One helical phenylalanine stands out in the binding site of the target, a heme-degrading monooxygenase from Geobacillus, because it lies beneath successive turns of the binder's first helix. The binder, a 77-residue miniprotein, also pairs its first strand with a target strand. All structures are models, and every statement about binding is a prediction drawn from a computed interface score.

Target sequence: MTAMYLVANEIRVKKGFASQLVKRFEERKGIEKAPGFVRLDILVNEQPNNYDEVRVCTMWETKDAFIGWTKSEAFRKAHDQRGKAPLDYVLGNQMYAYEVALTFGG

Starting binder: EELEDFDEEIRALLLFGFAFMRYFGFDYGWPFRITTSKGELYVFVYLENGKIRVLRLKTEEEAYEAWRRFVREVREQ

The two are predicted to dock like this:
Amino acid sequence: MTAMYLVANEIRVKKGFASQLVKRFEERKGIEKAPGFVRLDILVNEQPNNYDEVRVCTMWETKDAFIGWTKSEAFRKAHDQRGKAPLDYVLGNQMYAYEVALTFGG
Amino acid sequence: EELEDFDEEIRALLLFGFAFMRYFGFDYGWPFRITTSKGELYVFVYLENGKIRVLRLKTEEEAYEAWRRFVREVREQ
């Protein structure tokens, strides 16, 4: 029996650019059809003085479901594309992975 | 190091993170700080002849230095 799994990508962008980054995620890229996918949340926190935070959170029924997604052809096709121009407002990122201890709601 | 040298969880996280940075237009390489239940991992992930390569570092600053060095070398080609 395995816990649900959450992967968060914390992306820092230049102050004032959070909405522009969020717009880049409006188009679903097939992740919503991946086996074991639960949900995707795009979170914004504009409180820091020197940047905006955009956090991309994906939740999975299991760690193996997430791993399976990264091995899939759908993942490869969606993510082999090279961006035409660098998003110069992206300052950095950090990634976090969690076992989900408790979750309520839907 | 090769991507295949990492356990499946770390490999998946590296693939996912690098895919974001390629989508953002940083497809030559990117430094990562990855935090899991196993601890923190600092790496520079890059493309070499179409293959994903990974350089493991001791600190986040070392990963960024590796990235800066790589960018200079690529630009000099």
């Amino acid at each position: 029996m395995t816990a649900m799994y959450l992967v968060a990508n914390e992306i820092r962008v230049k102050k004032g650019f959070a909405s522009q980054l969020v717009k880049r995620f409006e188009e679903r890229k097939g992740i919503e059809k991946a086996p074991g996918f639960v949900r995707l949340d795009i979170l914004v926190n504009e409180q820091p003085n020197n940047y905006d935070e955009v956090r991309v959170c994906t939740m999975w029924e299991t760690k193996d479901a997430f791993i399976g997604w990264t091995k899939s052809e759908a993942f490869r096709k969606a993510h082999d594309q090279r961006g035409k121009a660098p998003l110069d407002y992206v300052l950095g990122n950090q990634m976090y992975a969690y076992e989900v201890a408790l979750t309520f709601g839907g | 190091e090769e991507l295949e040298d990492f356990d499946e969880e770390i490999r998946a996280l590296l693939l996912f993170g690098f895919a974001f940075m390629r989508y953002f237009g940083f497809d030559y390489g990117w430094p990562f700080r990855i935090t899991t239940s196993k601890g923190e991992l600092y790496v520079f992930v890059y493309l070499e002849n179409g293959k994903i390569r990974v350089l493991r570092l001791k600190t986040e600053e070392e990963a960024y230095e590796a990235w800066r060095r790589f960018v200079r070398e690529v630009r000099e080609q």

Each round alters the reference, meaning the best design so far, and is compared with it.

## Round 1

Ala12 to Met, in the binder's first helix, scores far below the reference. Alanine sits against target Phe66, Ile67 and Thr70. Methionine keeps these neighbors and reaches target Lys71, while contacts with target Arg24 and Arg82 disappear elsewhere. The longer side chain probably crowds a close approach between helices.

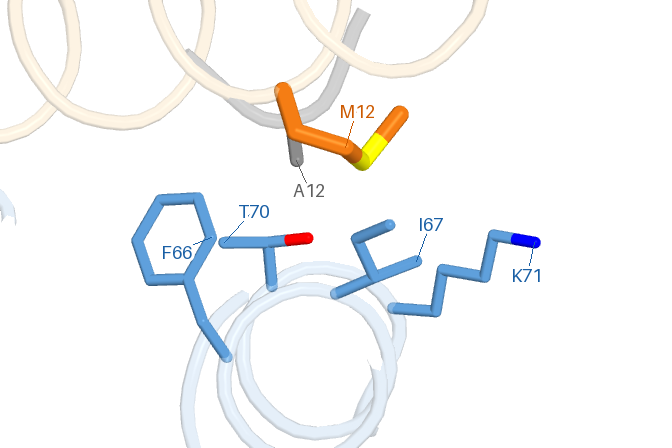
Ala12 to Met beside target Phe66, Ile67, Thr70 and Lys71, with the old side chain gray, the new orange and target residues blue. Only one of the repeated predictions is pictured each time, with dashes for its possible hydrogen bonds; a bond that most other predictions lack is treated as absent in the text.

## Round 2

Glu9 to Leu and Phe24 to His, both in the first helix, together underperform in silico. Leu9 packs against target Tyr5, Lys63 and Phe66 but loses glutamate's hydrogen bond to Tyr5 and salt bridge to Lys63. His24 leaves the hydrophobic patch of target Ile11, Leu21, Phe25 and Val90, keeping a touch on Leu87 and hydrogen bonding to Arg24. Either change could be responsible.

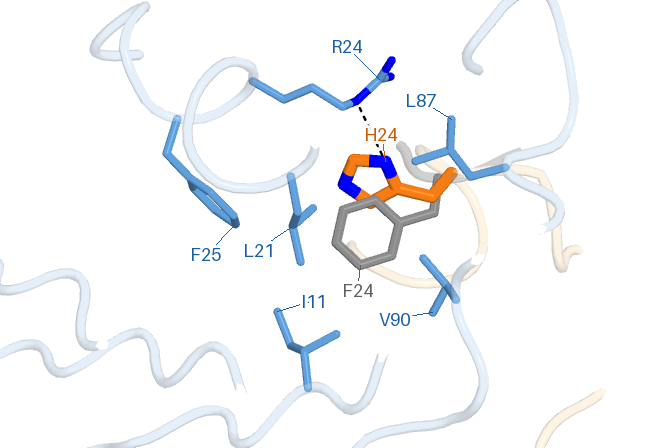
Phe24 to His near target Leu21, Arg24, Phe25 and Leu87.

## Round 3

Phe26 to Ala, in a binder loop, with Pro31 to Arg, in the first strand, is predicted to be neutral. Ala26 gives up the ring's contact with target Pro86, and Arg31, like proline, only grazes target Asn93. The Pro86 contact seems dispensable in this combination.

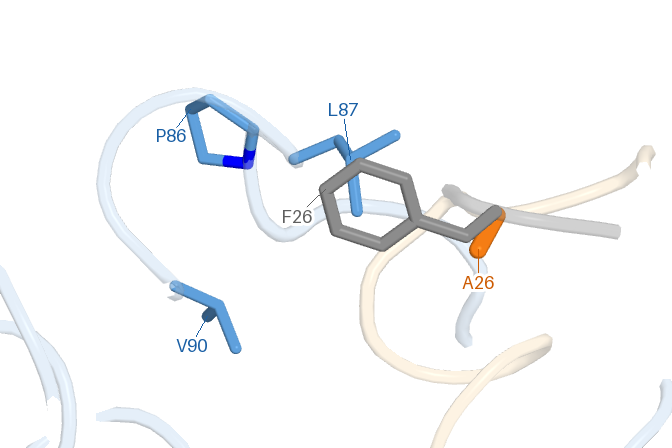
Phe26 to Ala near target Pro86, Leu87 and Val90.

## Round 4

Arg33 to Lys, in the first strand, scores level with the reference. Lysine loses a hydrogen bond to target Gln94 but still lies against it and keeps the backbone pairing with target Met95. That pairing, which needs no particular side chain, may be what matters here.

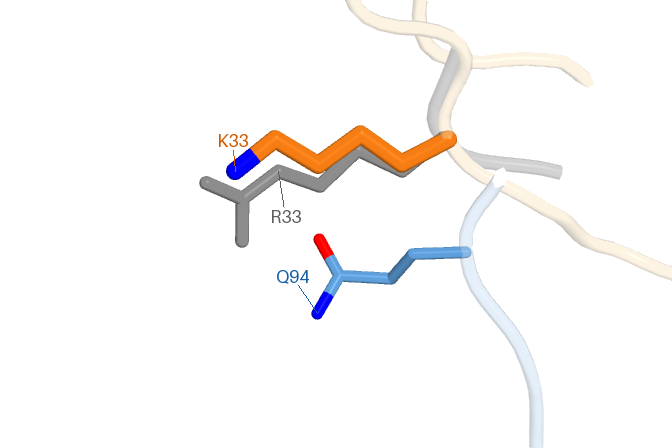
Arg33 to Lys beside target Gln94.

## Round 5

Ala12 to Met returns with Phe20 to Asn, also in the first helix, and the pair is predicted to impair binding severely. Met12 now touches only target Ile67. Small, polar Asn20 makes glancing contacts where phenylalanine rested on target Phe25 and Val56. Since Met12 alone carries a large penalty, the cost of Asn20 is unknown.

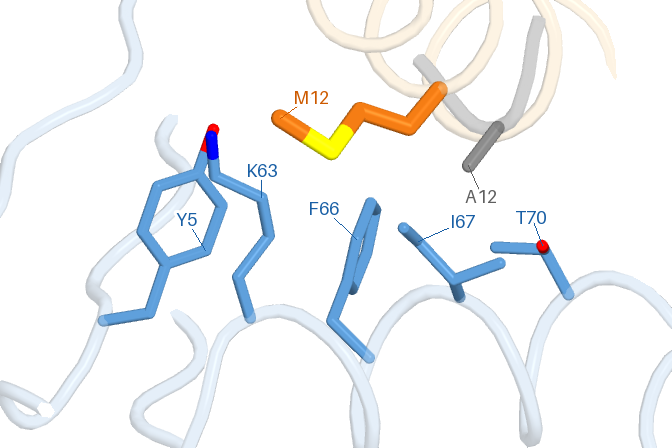
Ala12 to Met near target Phe66, Ile67 and Thr70.

## Round 6

Glu9 to Met with Phe24 to Ile is inferior by the score. Met9 spreads onto target Phe66 and Ile67 but cannot reproduce glutamate's polar bonds. Ile24 retains only target Leu87, through packing and a backbone hydrogen bond. Again the effects cannot be separated.

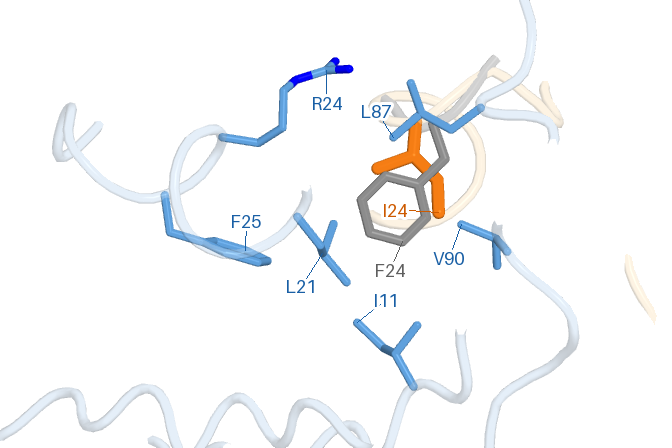
Phe24 to Ile near target Ile11, Leu21, Phe25 and Leu87.

## Round 7

Ala12 to Asp underperforms by a wide margin in silico. Aspartate holds no stable contact with the target, and the binder adopts a different pose. Burying a carboxylate against target Phe66 and Ile67 would be costly, so this result and Met12 together suggest a need for a small, nonpolar residue.

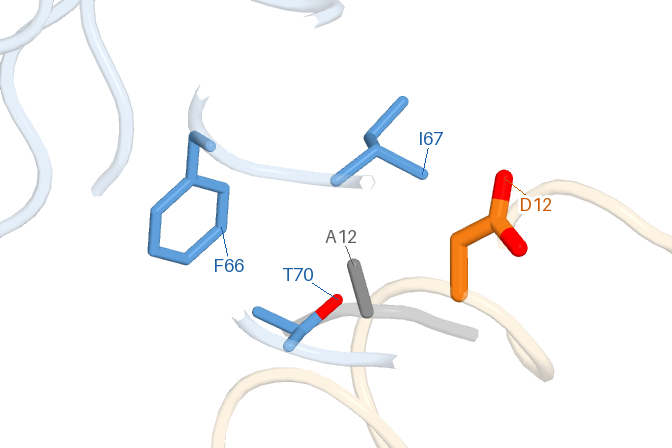
Ala12 to Asp with target Phe66, Ile67 and Thr70.

## Round 8

Pro31 to Val scores below the reference. Both residues merely brush target Asn93, and the contacts do not explain the drop. Proline is not clearly required, since the design containing Arg31 holds level.

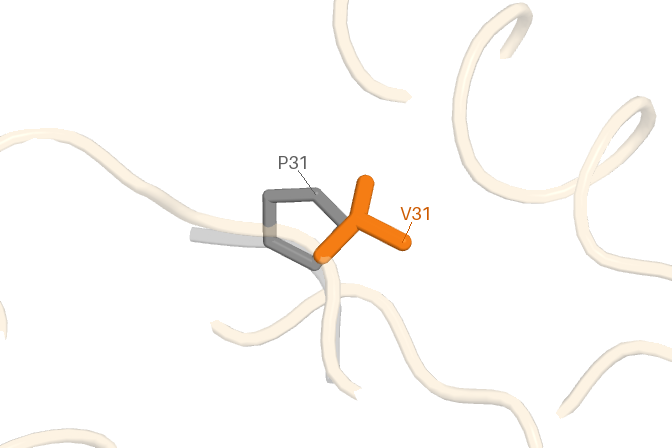
Pro31 to Val, with no target residue near enough to draw.

## Round 9

Glu9 to Trp is predicted to be deleterious. The indole covers more surface, adding target Phe66, Ile67 and Ala97, but the hydrogen bond to target Tyr5 and the salt bridge to Lys63 are gone. Leu9 and Met9 make a similar trade, which suggests that extra packing does not repay the loss of these polar bonds.

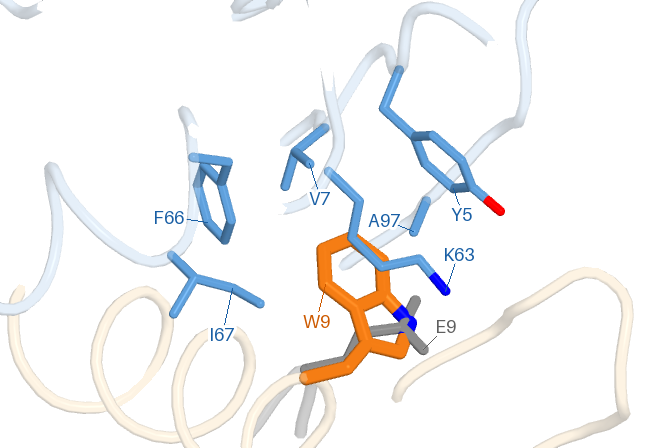
Glu9 to Trp among target Tyr5, Lys63, Phe66, Ile67 and Ala97.

## Round 10

Phe24 to Thr combined with Arg33 to Phe is predicted to impair binding. Thr24 keeps target Leu87 and Val90 but no longer reaches Ile11, Leu21 or Phe25. Phe33 preserves the strand pairing and loses the hydrogen bond to target Gln94. Lys33 sheds that bond without penalty, so threonine or the new ring is a likelier cause.

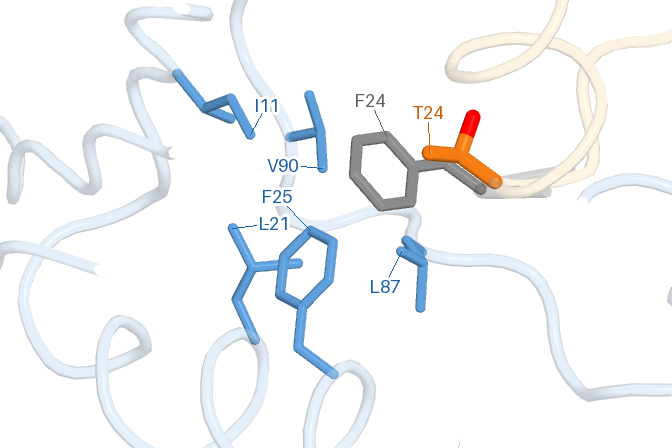
Phe24 to Thr near target Leu21, Phe25, Leu87 and Val90.

## Round 11

Phe16 to Trp, in the first helix, with Phe24 to Tyr leaves the score essentially unchanged. Trp16 keeps target Val7, Phe66, Phe75 and Met95 and adds Asn9, Val56, Thr58 and Trp69. Tyr24 touches only target Leu87 and loses the backbone bond to it. A gain may offset a loss, or both substitutions may be neutral. The starting design remains the reference.

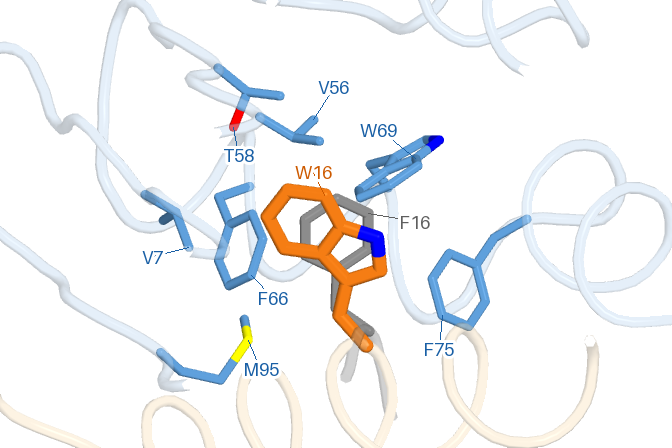
Phe16 to Trp among target Val7, Val56, Phe66, Trp69, Phe75 and Met95.

## Round 12

Phe24 to Leu outperforms the reference in silico and is carried forward. Leucine keeps target Leu21 and Leu87, including the backbone bond, while releasing Ile11, Phe25 and Val90. Binder Phe20 now reaches Ile11, and binder Phe32 meets target Met95, though both contacts also appear in designs that do not improve. Leucine may simply fit better: it suits a helix and is the only replacement here that retains Leu21.

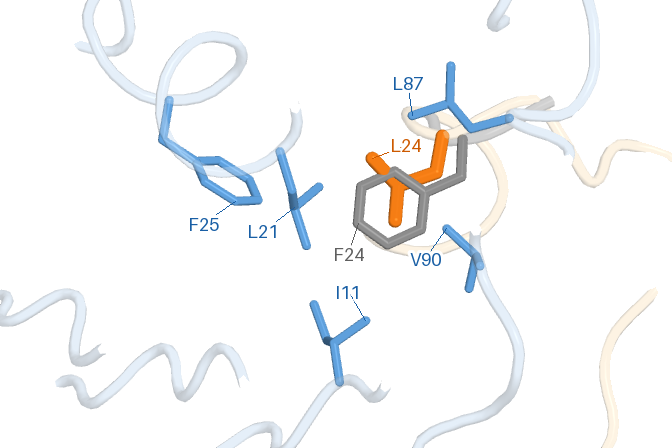
Phe24 to Leu near target Ile11, Leu21, Phe25, Leu87 and Val90.

## Round 13

Tyr23 to Asp, in the first helix, with Tyr28 to Asp, in the following loop, is superior by the score, and both join Leu24 in the reference. Asp23 keeps a backbone hydrogen bond to target Arg24, loses tyrosine's side-chain bond to it, and rests against target His79 instead of Phe25. Position 28 has no lasting target contact before or after. Added negative charge may suit the target's nearby arginines, but no new salt bridge appears and neither substitution is tested alone.

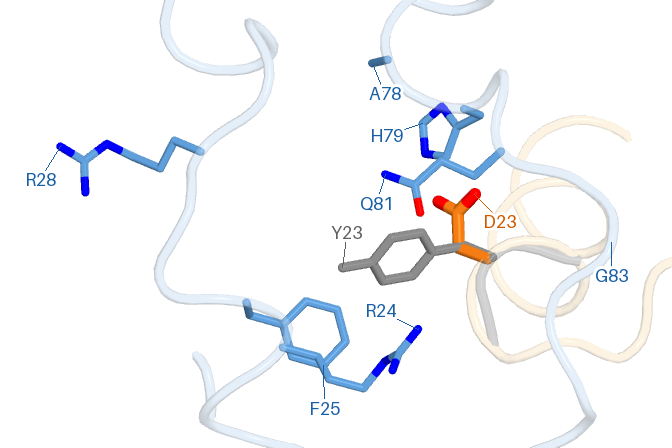
Tyr23 to Asp near target Arg24, Phe25, Arg28 and His79.

## Round 14

Arg22 to Lys, in the first helix, is predicted to leave binding unchanged, and Arg22 stays. Arginine lies close to the like-charged target Arg82, whereas lysine rests against Gln81. Any relief from repulsion is apparently too small to register.

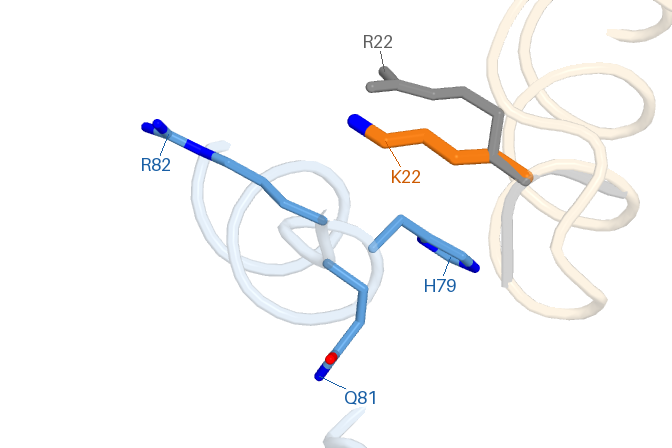
Arg22 to Lys near target His79, Gln81 and Arg82.

## Round 15

Asp5 to Glu, in the binder's N-terminal loop, scores on a par with the reference and is not kept. Neither residue engages the target steadily and the charge is conserved, so little change is expected.

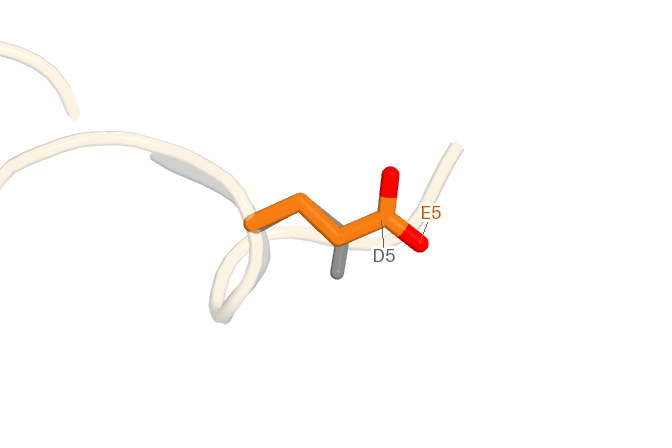
Asp5 to Glu, with no target residue within drawing range.

## Round 16

Ser37 to Ala, in the loop after the first strand, is neutral in silico, and Ser37 stays. Each residue only skims target Ala97, so the hydroxyl appears to contribute little.

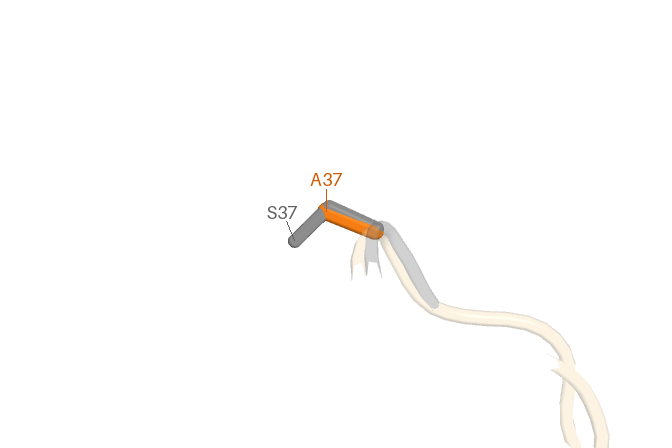
Ser37 to Ala, with no target residue close enough to show.

## Round 17

Met21 to Ser and Arg22 to Glu, neighbors in the first helix, together score far below the reference. Ser21 loses methionine's faint contacts with target Val90 and Asn93. Glu22 lies against target His79 and forms no salt bridge with Arg82. Binder Phe20 also leaves target Phe25 and Val56, and Asp23 leaves His79. This disturbed packing may explain the drop, but it cannot be assigned to either substitution.

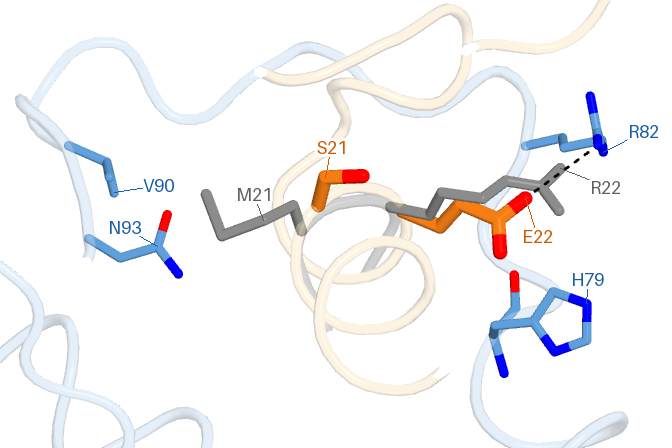
Met21 to Ser and Arg22 to Glu near target His79, Arg82, Val90 and Asn93.

## The final design

The best design is that of round 13, carrying Tyr23 to Asp, Phe24 to Leu and Tyr28 to Asp. It scores far above the starting binder, and its interface is predicted with confidence.

Final binder: EELEDFDEEIRALLLFGFAFMRDLGFDDGWPFRITTSKGELYVFVYLENGKIRVLRLKTEEEAYEAWRRFVREVREQ

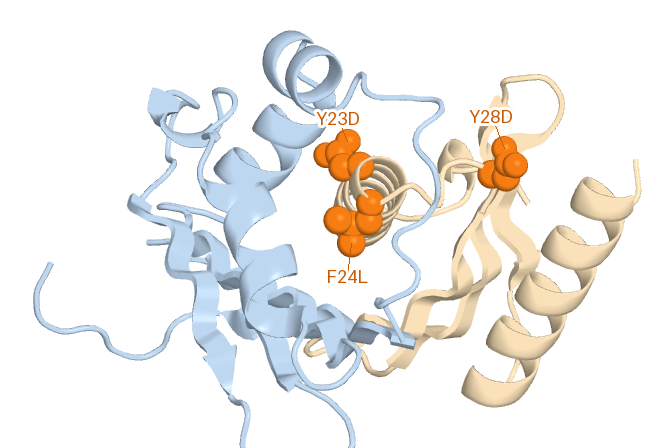
The final complex, with the target pale blue, the binder pale orange and side chains that differ from the start as orange spheres.

## What the target wants

The predictions favor a helix with a close-fitting hydrophobic face. Binder Ala12 provides a small side chain against target Phe66, Ile67 and Thr70. Leu13 and Phe16 cover target Val7 and Phe66, and Phe20 covers Ile11, Phe25 and Val56, although these three binder positions are not tested singly. Leucine is preferred to phenylalanine at position 24, beside target Leu21 and Leu87.

At the polar margins, the models favor Glu9 for its bonds to target Tyr5 and Lys63, and aspartates at 23 and 28 as a pair. The untested Glu8 forms a salt bridge with target Lys71. Binder Arg33 and Thr35 pair through their backbones with target Met95 and Ala97, and lysine serves equally well at 33.

The predictions argue against bulk or charge at binder position 12, hydrophobic replacements for Glu9, valine at 31, and Ser21 combined with Glu22. They reward fit over contact area, since Trp9 touches more of the target and scores lower, while Leu24 touches less and scores higher.